The target is a bacterial DUF4352 domain-containing protein, and the sequence used here may represent a single domain of it. The site lies across several strands and their adjoining loops, and the binder is an antibody Fv made of a heavy and a light variable domain.

Target sequence: MLRLAGIVALFVLAACGQNTARVEPSPSPVIPAGNWNQNLTLTGDLVGQITSIVADQGTRQTFCSGTKVRNGETWSNTFYATVDSSGNEWQLNITVANFRGPGTYTNKDVKMSLQSADNSKAWLNQDDDAVTSQPADKVMFTIDRTMQSGTMDVWLTNAFSGKHGAEHITGTWNCRG

Starting design: VH: QVQLQESGPGLVKPSETLSLTCTVSGFSVGKSANHWVRQAPGKGLEWLGVIAFLGLTRYNTPFTSRLTISVDTSKNQFSLKLSSVTAADTAVYYCARNRDGSLAHWGQGTLVTVSS VL: EIVLTQSPDFQSVTPKEKVTITCRASQSVGNLLHWYQQKPDQSPKLLIKHATQSVSGIPSRFSGSGSGTDFTLTINSLEAEDAATYYCQQSYSDVWTFGQGTKLEIK

In silico complex, binder last:
């Protein structure tokens, strides 16, 4: 079921030098099929919870590898959510390098970022300083046997200020690949 | 072994775009947060902005409408463009690498003069 | 914007003396306050990171103290080569700022 909604237009009009994004006839937001209910608690710079995802709008592409990747490839999950009563939207992006099936993955294999929709705020565990080994940047990301759910306990660095352990995310995740 | 080197024209006319490139070695530009800082003659240091992981940028507030920082990972470079320059933009421009929240490595700086 | 105010703006000092430079932040920056030295015609050089942490290759006579809003750079037993301008800088906010600088000269 697709309904048009009056939202910021995303396709380009070649008229009058206006913003190339226009309010298109309002496509209904589409939530990807499957279970995307979360139970994630956020503490630190950004405080709140993620309990569900928001529907894709515009160029957003919610994605989960699920069962569709082979060992040695990259498993990934990307979704958008609100975290608190402000209603601001955030992207959570997770990749697991050298995927080996169900199991627990750590800093060596996991790249994770949490970023605001306008990309002005971000936290991530990508390490541009391999000589710095901070306990607060520990990552545990568990993919269970379904490969569509698991747990996380991750500490993220503020991408701009460099504060280690600036954001902590714990709980259970679900996706559908 | 870590080195940063600024390059670009030393003279820019008013109202035009100042364009500088920082070439780095000893680290991958795409795996670092990289900053631009300037210093007007006889004045203090002024932070301009950063290009962080994933190409994310943040600019100092007075510059948000005029400043663009970009990265070219294939050349191991990051760049600065400052549009609509005036004499107030005359400064030594430094590129710098963020390590663990501070600017641990700096280029030698390049003087850019804005003059007609 | 987080404003960093250094004191003093200028100080004429004698070799071997202890020198202190202060930096006051307009709001708390935790320990995300760093100190730089800039000699004439040179790039800034990181001296102290995270308010108190030493940096490899920096003489032990340089030390930092403080947290929150009030910070101090101390030079124990000043050397002639320490004549320079010193800056504090915060990385607590998404928009970084420097103090206005403190110039030290040798008497």
């Amino acid at each position: 079921m697709l309904r048009l909604a009056g939202i910021v237009a995303l396709f380009v009009l070649a008229a009058c030098g206006q913003n190339t994004a226009r309010v298109e006839p309002s496509p209904s937001p589409v939530i990807p099929a499957g279970n995307w209910n979360q139970n994630l608690t956020l503490t630190g710079d950004l405080v709140g919870q993620i309990t569900s995802i928001v529907a894709d709008q515009g160029t957003r592409q919610t994605f989960c590898s699920g069962t569709k990747v082979r060992n040695g490839e990259t498993w990934s999950n990307t979704f958008y959510a609100t975290v608190d009563s402000s209603g601001n939207e955030w992207q959570l992006n997770i990749t697991v390098a050298n995927f080996r099936g169900p199991g627990t993955y750590t800093n060596k294999d996991v790249k994770m970022s949490l970023q605001s929709a306008d990309n002005s705020k971000a936290w991530l565990n990508q390490d541009d300083d391999a000589v710095t080994s901070q306990p607060a940047d520990k990552v545990m990301f568990t993919i269970d046997r379904t490969m569509q759910s698991g747990t996380m306990d991750v500490w993220l660095t503020n991408a701009f200020s460099g504060k280690h352990g600036a954001e902590h995310i714990t709980g259970t995740w679900n996706c559908r690949g | 072994q870590v080195q940063l080197q600024e390059s670009g024209p030393g003279l820019v006319k008013p109202s035009e775009t100042l364009s500088l490139t920082c070439t780095v070695s000893g680290f991958s530009v795409g795996k670092s947060a990289n900053h631009w800082v300037r210093q007007a003659p006889g004045k203090g240091l002024e932070w301009l902005g950063v290009i962080a992981f994933l190409g994310l940028t943040r600019y100092n507030t007075p510059f948000t409408s005029r400043l663009t920082i970009s990265v070219d990972t294939s050349k191991n470079q990051f760049s600065l463009k400052l549009s609509s320059v005036t004499a107030a933009d005359t400064a030594v421009y430094y590129c710098a690498r963020n390590r663990d929240g501070s600017l641990a490595h700096w280029g030698q700086g390049t003087l850019v003069t804005v003059s007609s | 914007e987080i404003v960093l105010t250094q004191s003093p703006d200028f100080q004429s000092v004698t070799p071997k003396e202890k020198v202190t430079i202060t930096c006051r932040a307009s709001q708390s920056v935790g320990n995300l306050l760093h100190w730089y030295q800039q000699k004439p015609d040179q790039s800034p050089k990181l001296l102290i990171k995270h308010a108190t942490q030493s940096v490899s290759g920096i003489p032990s006579r340089f030390s930092g103290s403080g947290s929150g809003t009030d910070f101090t750079l101390t030079i124990n037993s000043l050397e002639a080569e320490d004549a320079a301008t010193y800056y504090c800088q915060q990385s607590y906010s998404d928009v970084w700022t420097f103090g206005q600088g403190t110039k030290l000269e040798i008497k």

All structures and outcomes below are computed predictions, plausible but untested by experiment. Residues are numbered sequentially along each chain, not by an antibody scheme. Binder residues are marked heavy or light, and the others belong to the target.

In the starting design, CDR-H2 lies against L124 and F160, CDR-H3 reaches D129 and H164, and the light chain meets K121 and the loop from F160 to K163.

## Heavy V50G

Heavy V50, in CDR-H2, only grazes F160. Against the starting design, heavy V50G is predicted to leave the antibody a poorer binder, and it is set aside. The glycine makes no lasting target contact, the binder shifts, and heavy D100 loses its hydrogen bond to H164. The valine may support the surrounding binding surface more than its light contact suggests.

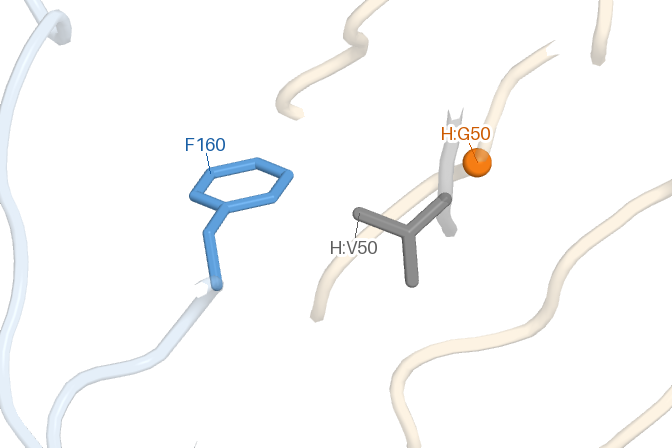
Heavy V50G beside target F160, with the old side chain in gray, the new in orange and the target in blue. Each close-up shows one of several predicted models, with close polar atoms joined by dashes; only those that persist from model to model count as bonds in the text.

## Light Y92D

Light Y92, in CDR-L3, rests against K163. If light Y92D is introduced, binding is expected to weaken, so the starting design stands. The aspartate merely brushes S161 and does not pair with the lysine. The binder moves, gaining heavy-chain contacts with D127 and V131 but losing the heavy D100 hydrogen bond to H164 and the light D94 salt bridge to K121. Another negative charge so near light D94 may unsettle the loop.

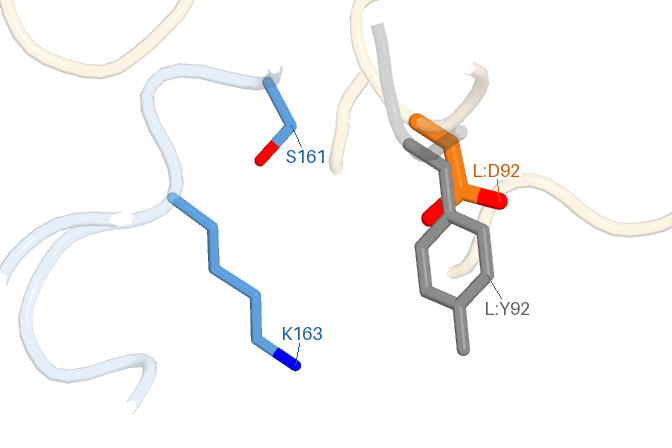
Light Y92D with target S161 and K163.

## Heavy F53P

Heavy F53, in CDR-H2, packs against L124 and Q126. When heavy F53P is introduced, the modelled complex is tighter, and this variant becomes the best design so far. Proline keeps the L124 contact, although heavy R99 loses its salt bridge to D129. A smaller nonpolar residue probably fits this surface more comfortably than an aromatic ring.

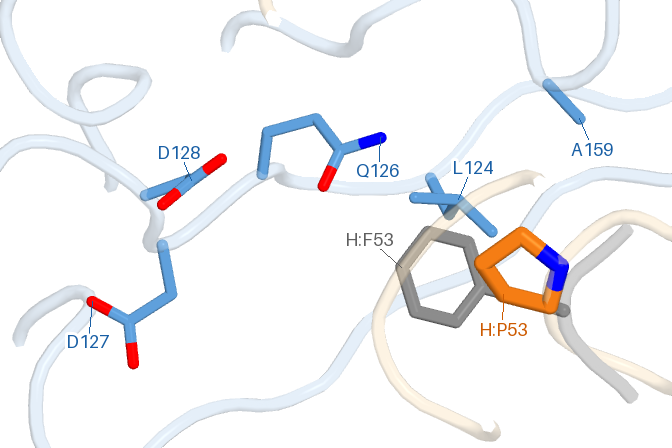
Heavy F53P with target L124, Q126, D127, D128 and A159.

## Heavy P53I

The newly placed heavy P53 sits on L124. Against the best design so far, heavy P53I is predicted to leave binding about the same, and proline is retained. Isoleucine also packs against L124, while heavy D100 gains contact with V131. The tie suggests that modest nonpolar bulk matters more here than the backbone constraint peculiar to proline.

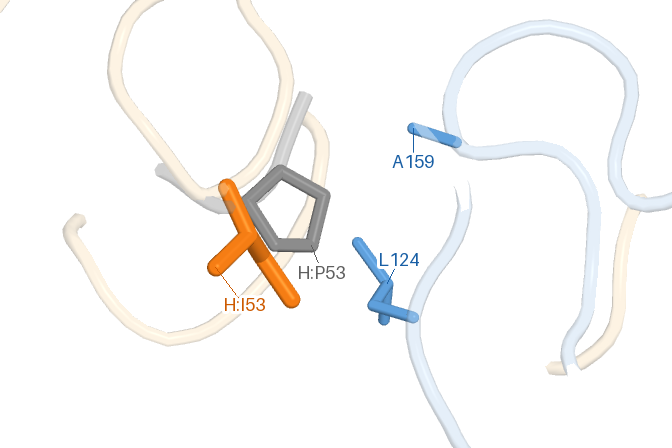
Heavy P53I with target L124 and A159.

## Heavy D100S

In the best design so far, heavy D100 of CDR-H3 hydrogen-bonds to Q134. If heavy D100S is introduced, binding is expected to change little, and the aspartate stays. Serine bonds to D129 through both side chain and backbone, and light Y92 gains packing against K163. One set of polar contacts appears to substitute for another of similar value.

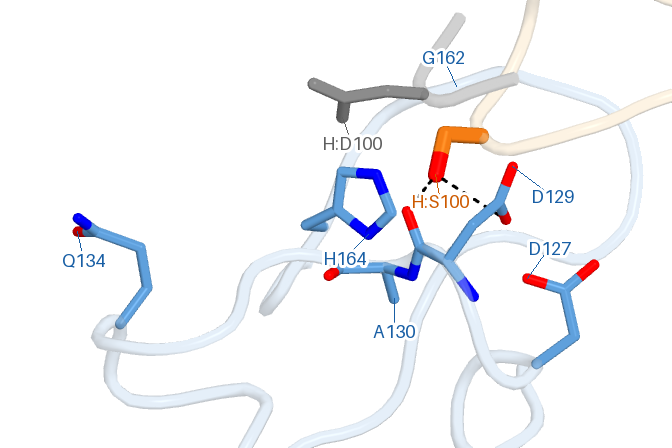
Heavy D100S with nearby target residues, including D129, Q134 and H164.

## Heavy R97N

Heavy R97, in CDR-H3, forms a salt bridge with D128. When heavy R97N is introduced, the complex is computed to be about as tight as before, and the replacement is not kept. Asparagine has no stable target contact. The binder repositions, so that heavy N98 hydrogen-bonds to the backbone of F160 and S161, and heavy G101 to that of S161, while light D94 leaves F160. The new bonds may offset the lost charge pair.

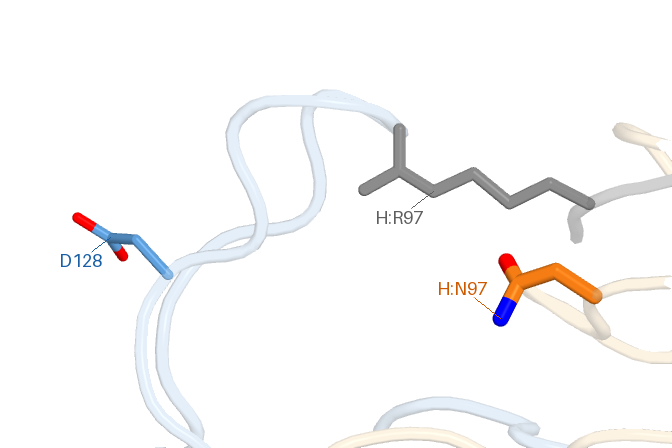
Heavy R97N with target D128.

## Heavy A33V

Heavy A33, in CDR-H1, makes glancing contact with A159. Compared with the best design so far, heavy A33V is predicted to give a poorer binder, so alanine remains. Valine touches A159 just as lightly, and heavy A52 loses its packing against A159 and F160. The branched side chain probably crowds CDR-H2 away from this target loop.

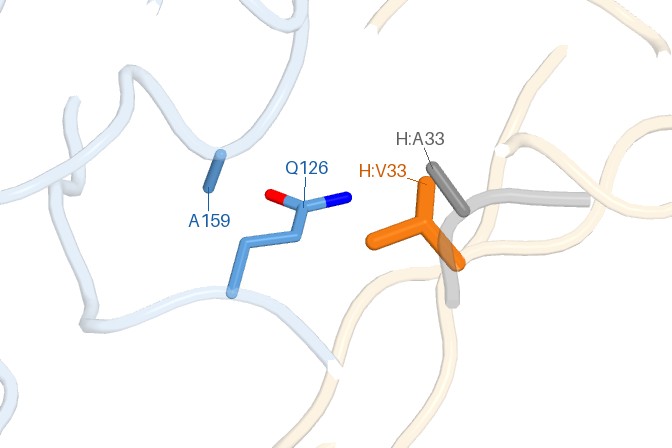
Heavy A33V with target Q126 and A159.

## Heavy G30S

Heavy G30, in CDR-H1, has no persistent contact with the target. If heavy G30S is introduced, predicted binding stays about the same, and the best design so far is unchanged. Serine likewise finds no partner, consistent with a position outside the interface.

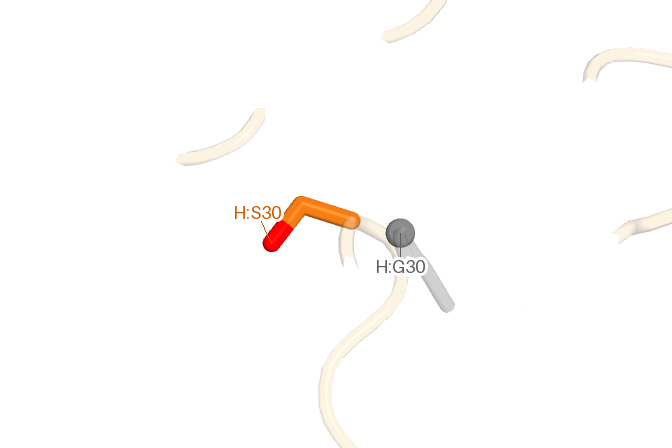
Heavy G30S, with no target residue near enough to be drawn.

## Heavy N98R

Heavy N98, in CDR-H3, does not steadily engage the target in the best design so far. When heavy N98R is introduced, the modelled complex is tighter, and the replacement is carried forward. Arginine forms salt bridges with D127 and D129 and a hydrogen bond to the S161 backbone. Heavy K31 and heavy S32 also gain hydrogen bonds to D128. The long, positively charged side chain seems well suited to reach between the acidic loop and the F160 loop and hold both.

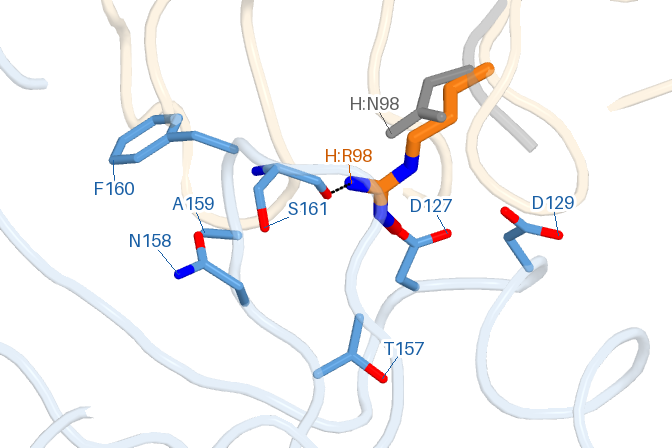
Heavy N98R with target D127, D129 and T157 through S161.

## Heavy G30S/R58K

This variant changes heavy G30, which lies clear of the target, and heavy R58 of CDR-H2, which packs against F160 and hydrogen-bonds to the S120 backbone near the like-charged K121. Against the best design so far, heavy G30S/R58K is predicted to make a better binder, and both replacements are kept.

Serine still has no target partner. Lysine preserves the S120 and F160 contacts without the close approach to K121. Because heavy G30S alone made little difference in an earlier design, the lysine is the likelier source of the gain, perhaps through reduced charge repulsion.

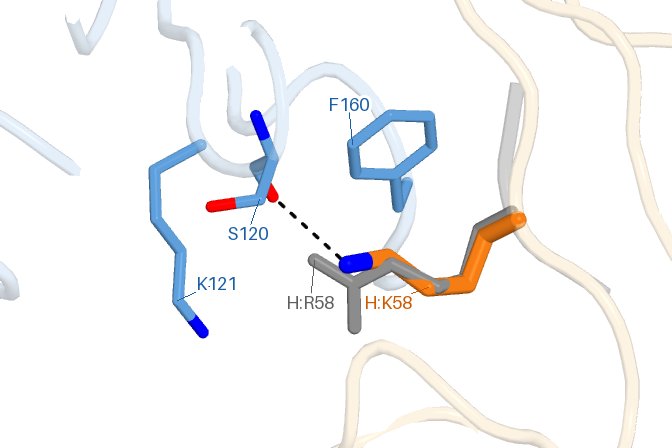
Heavy R58K with target S120, K121 and F160.

## Heavy R98S

Heavy R98 now pairs with D127 and D129 and hydrogen-bonds to the backbone of N158, A159 and S161. If heavy R98S is introduced, binding is expected to weaken, so arginine stays. Serine holds none of these contacts, and the binder shifts. Heavy K31, heavy P53 and heavy D100 lose contacts with the acidic loop, and heavy K31 approaches the like-charged K111. Like asparagine, serine presumably lacks the reach and charge to anchor both loops.

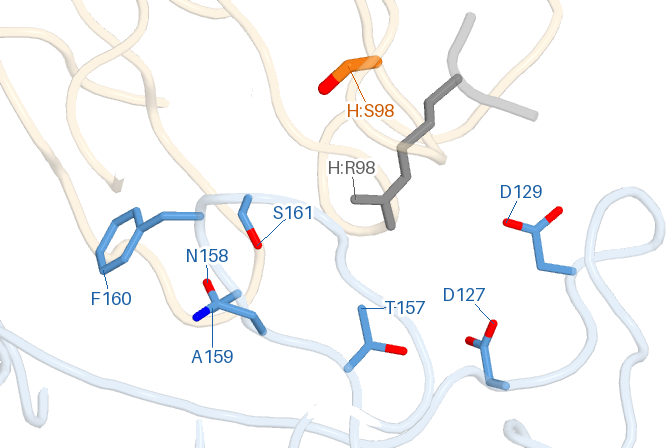
Heavy R98S with target D127, D129 and T157 through S161.

## Heavy L54G

Heavy L54, in CDR-H2, lies against L124. When heavy L54G is introduced, the complex is computed to be weaker, and leucine is retained. Glycine makes no sustained contact with the target. The likely cost is lost hydrophobic packing on the target strand, possibly with added flexibility in the binder loop.

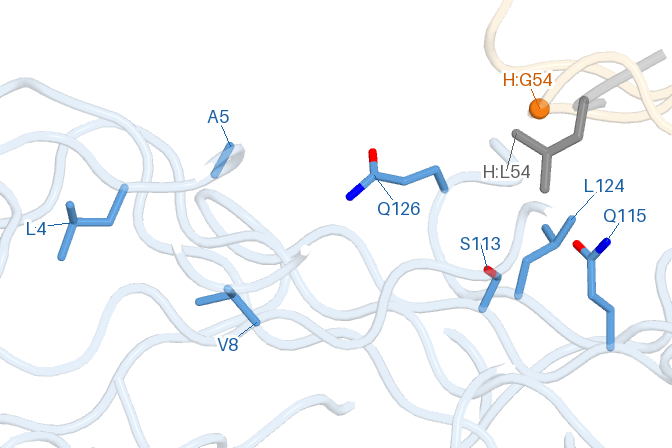
Heavy L54G with nearby target residues, including S113, Q115, L124 and Q126.

## Light Y92G

Light Y92 rests on K163, as it does in the starting design. Against the best design so far, light Y92G is predicted to leave binding essentially unchanged, and it is not adopted. Glycine gives up the contact, and others rearrange. Heavy R98 gains contacts with F160 and G162 but loses its bond to N158, which now bonds to light D94, while heavy A52 and heavy P53 lose some packing. The ring appears dispensable, so the earlier aspartate result may reflect the added charge, although the surrounding designs differ.

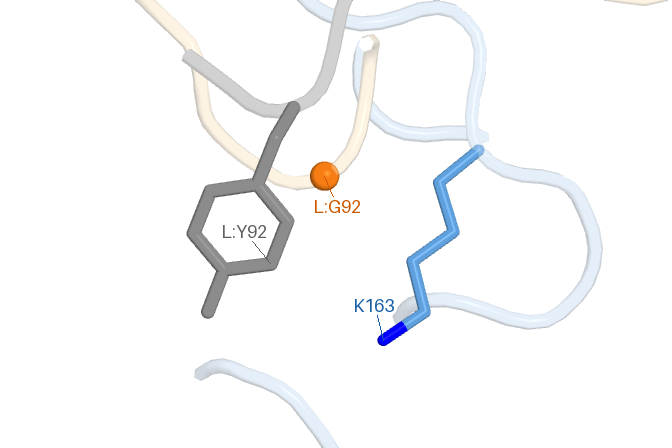
Light Y92G with target K163.

## Heavy R99K/light Y92Q

Heavy R99, in CDR-H3, forms a salt bridge with D129 in the best design so far, and light Y92 contacts K163. If heavy R99K/light Y92Q is introduced, binding is expected to stay about the same, and neither replacement is carried forward. Lysine only skims D128 and D129, whereas glutamine maintains the packing against K163. The salt bridge may be expendable while heavy R98 engages D129, but this variant cannot separate the effects of its two replacements.

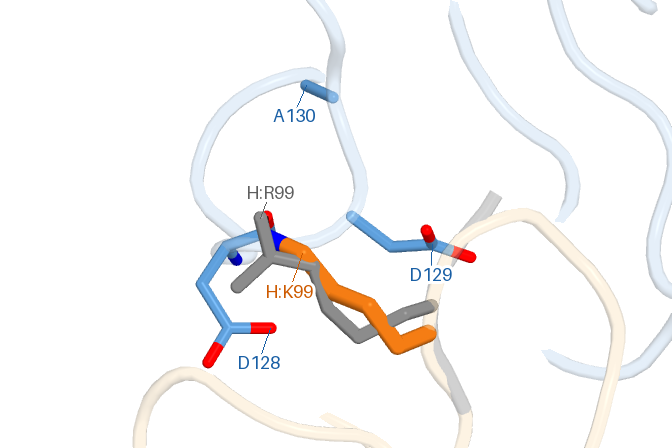
Heavy R99K with target D128, D129 and A130.

## The final design and the target's preferences

The best design overall carries heavy G30S/F53P/R58K/N98R with an unchanged light chain. It is predicted to bind far better than the starting design, and its interface is modelled with confidence.

Final design: VH: QVQLQESGPGLVKPSETLSLTCTVSGFSVSKSANHWVRQAPGKGLEWLGVIAPLGLTKYNTPFTSRLTISVDTSKNQFSLKLSSVTAADTAVYYCARRRDGSLAHWGQGTLVTVSS VL: EIVLTQSPDFQSVTPKEKVTITCRASQSVGNLLHWYQQKPDQSPKLLIKHATQSVSGIPSRFSGSGSGTDFTLTINSLEAEDAATYYCQQSYSDVWTFGQGTKLEIK

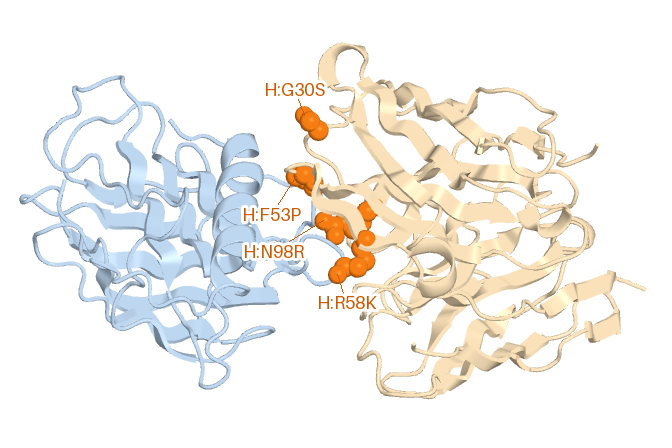
The final complex, with the target in pale blue, the binder in pale orange and side chains that differ from the start as orange spheres.

The predictions favor a binder that engages the acidic D127 to D129 loop and the F160 loop together, with arginine at heavy 98 linking them. Against L124, they favor nonpolar side chains: proline or isoleucine at heavy 53 and leucine at heavy 54. Around A159 and F160, they favor valine at heavy 50, a small alanine at heavy 33 and probably lysine over arginine at heavy 58, beside K121. Heavy A52, heavy L56, light D94 and light W96 also surround F160, although no variant tests them.

Heavy 30, 97, 99 and 100 appear tolerant of the replacements tried, and light 92 accepts the uncharged ones. The predictions argue against a short neutral residue at heavy 98, glycine at heavy 50 or 54, extra bulk at heavy 33, phenylalanine at heavy 53 and aspartate at light 92.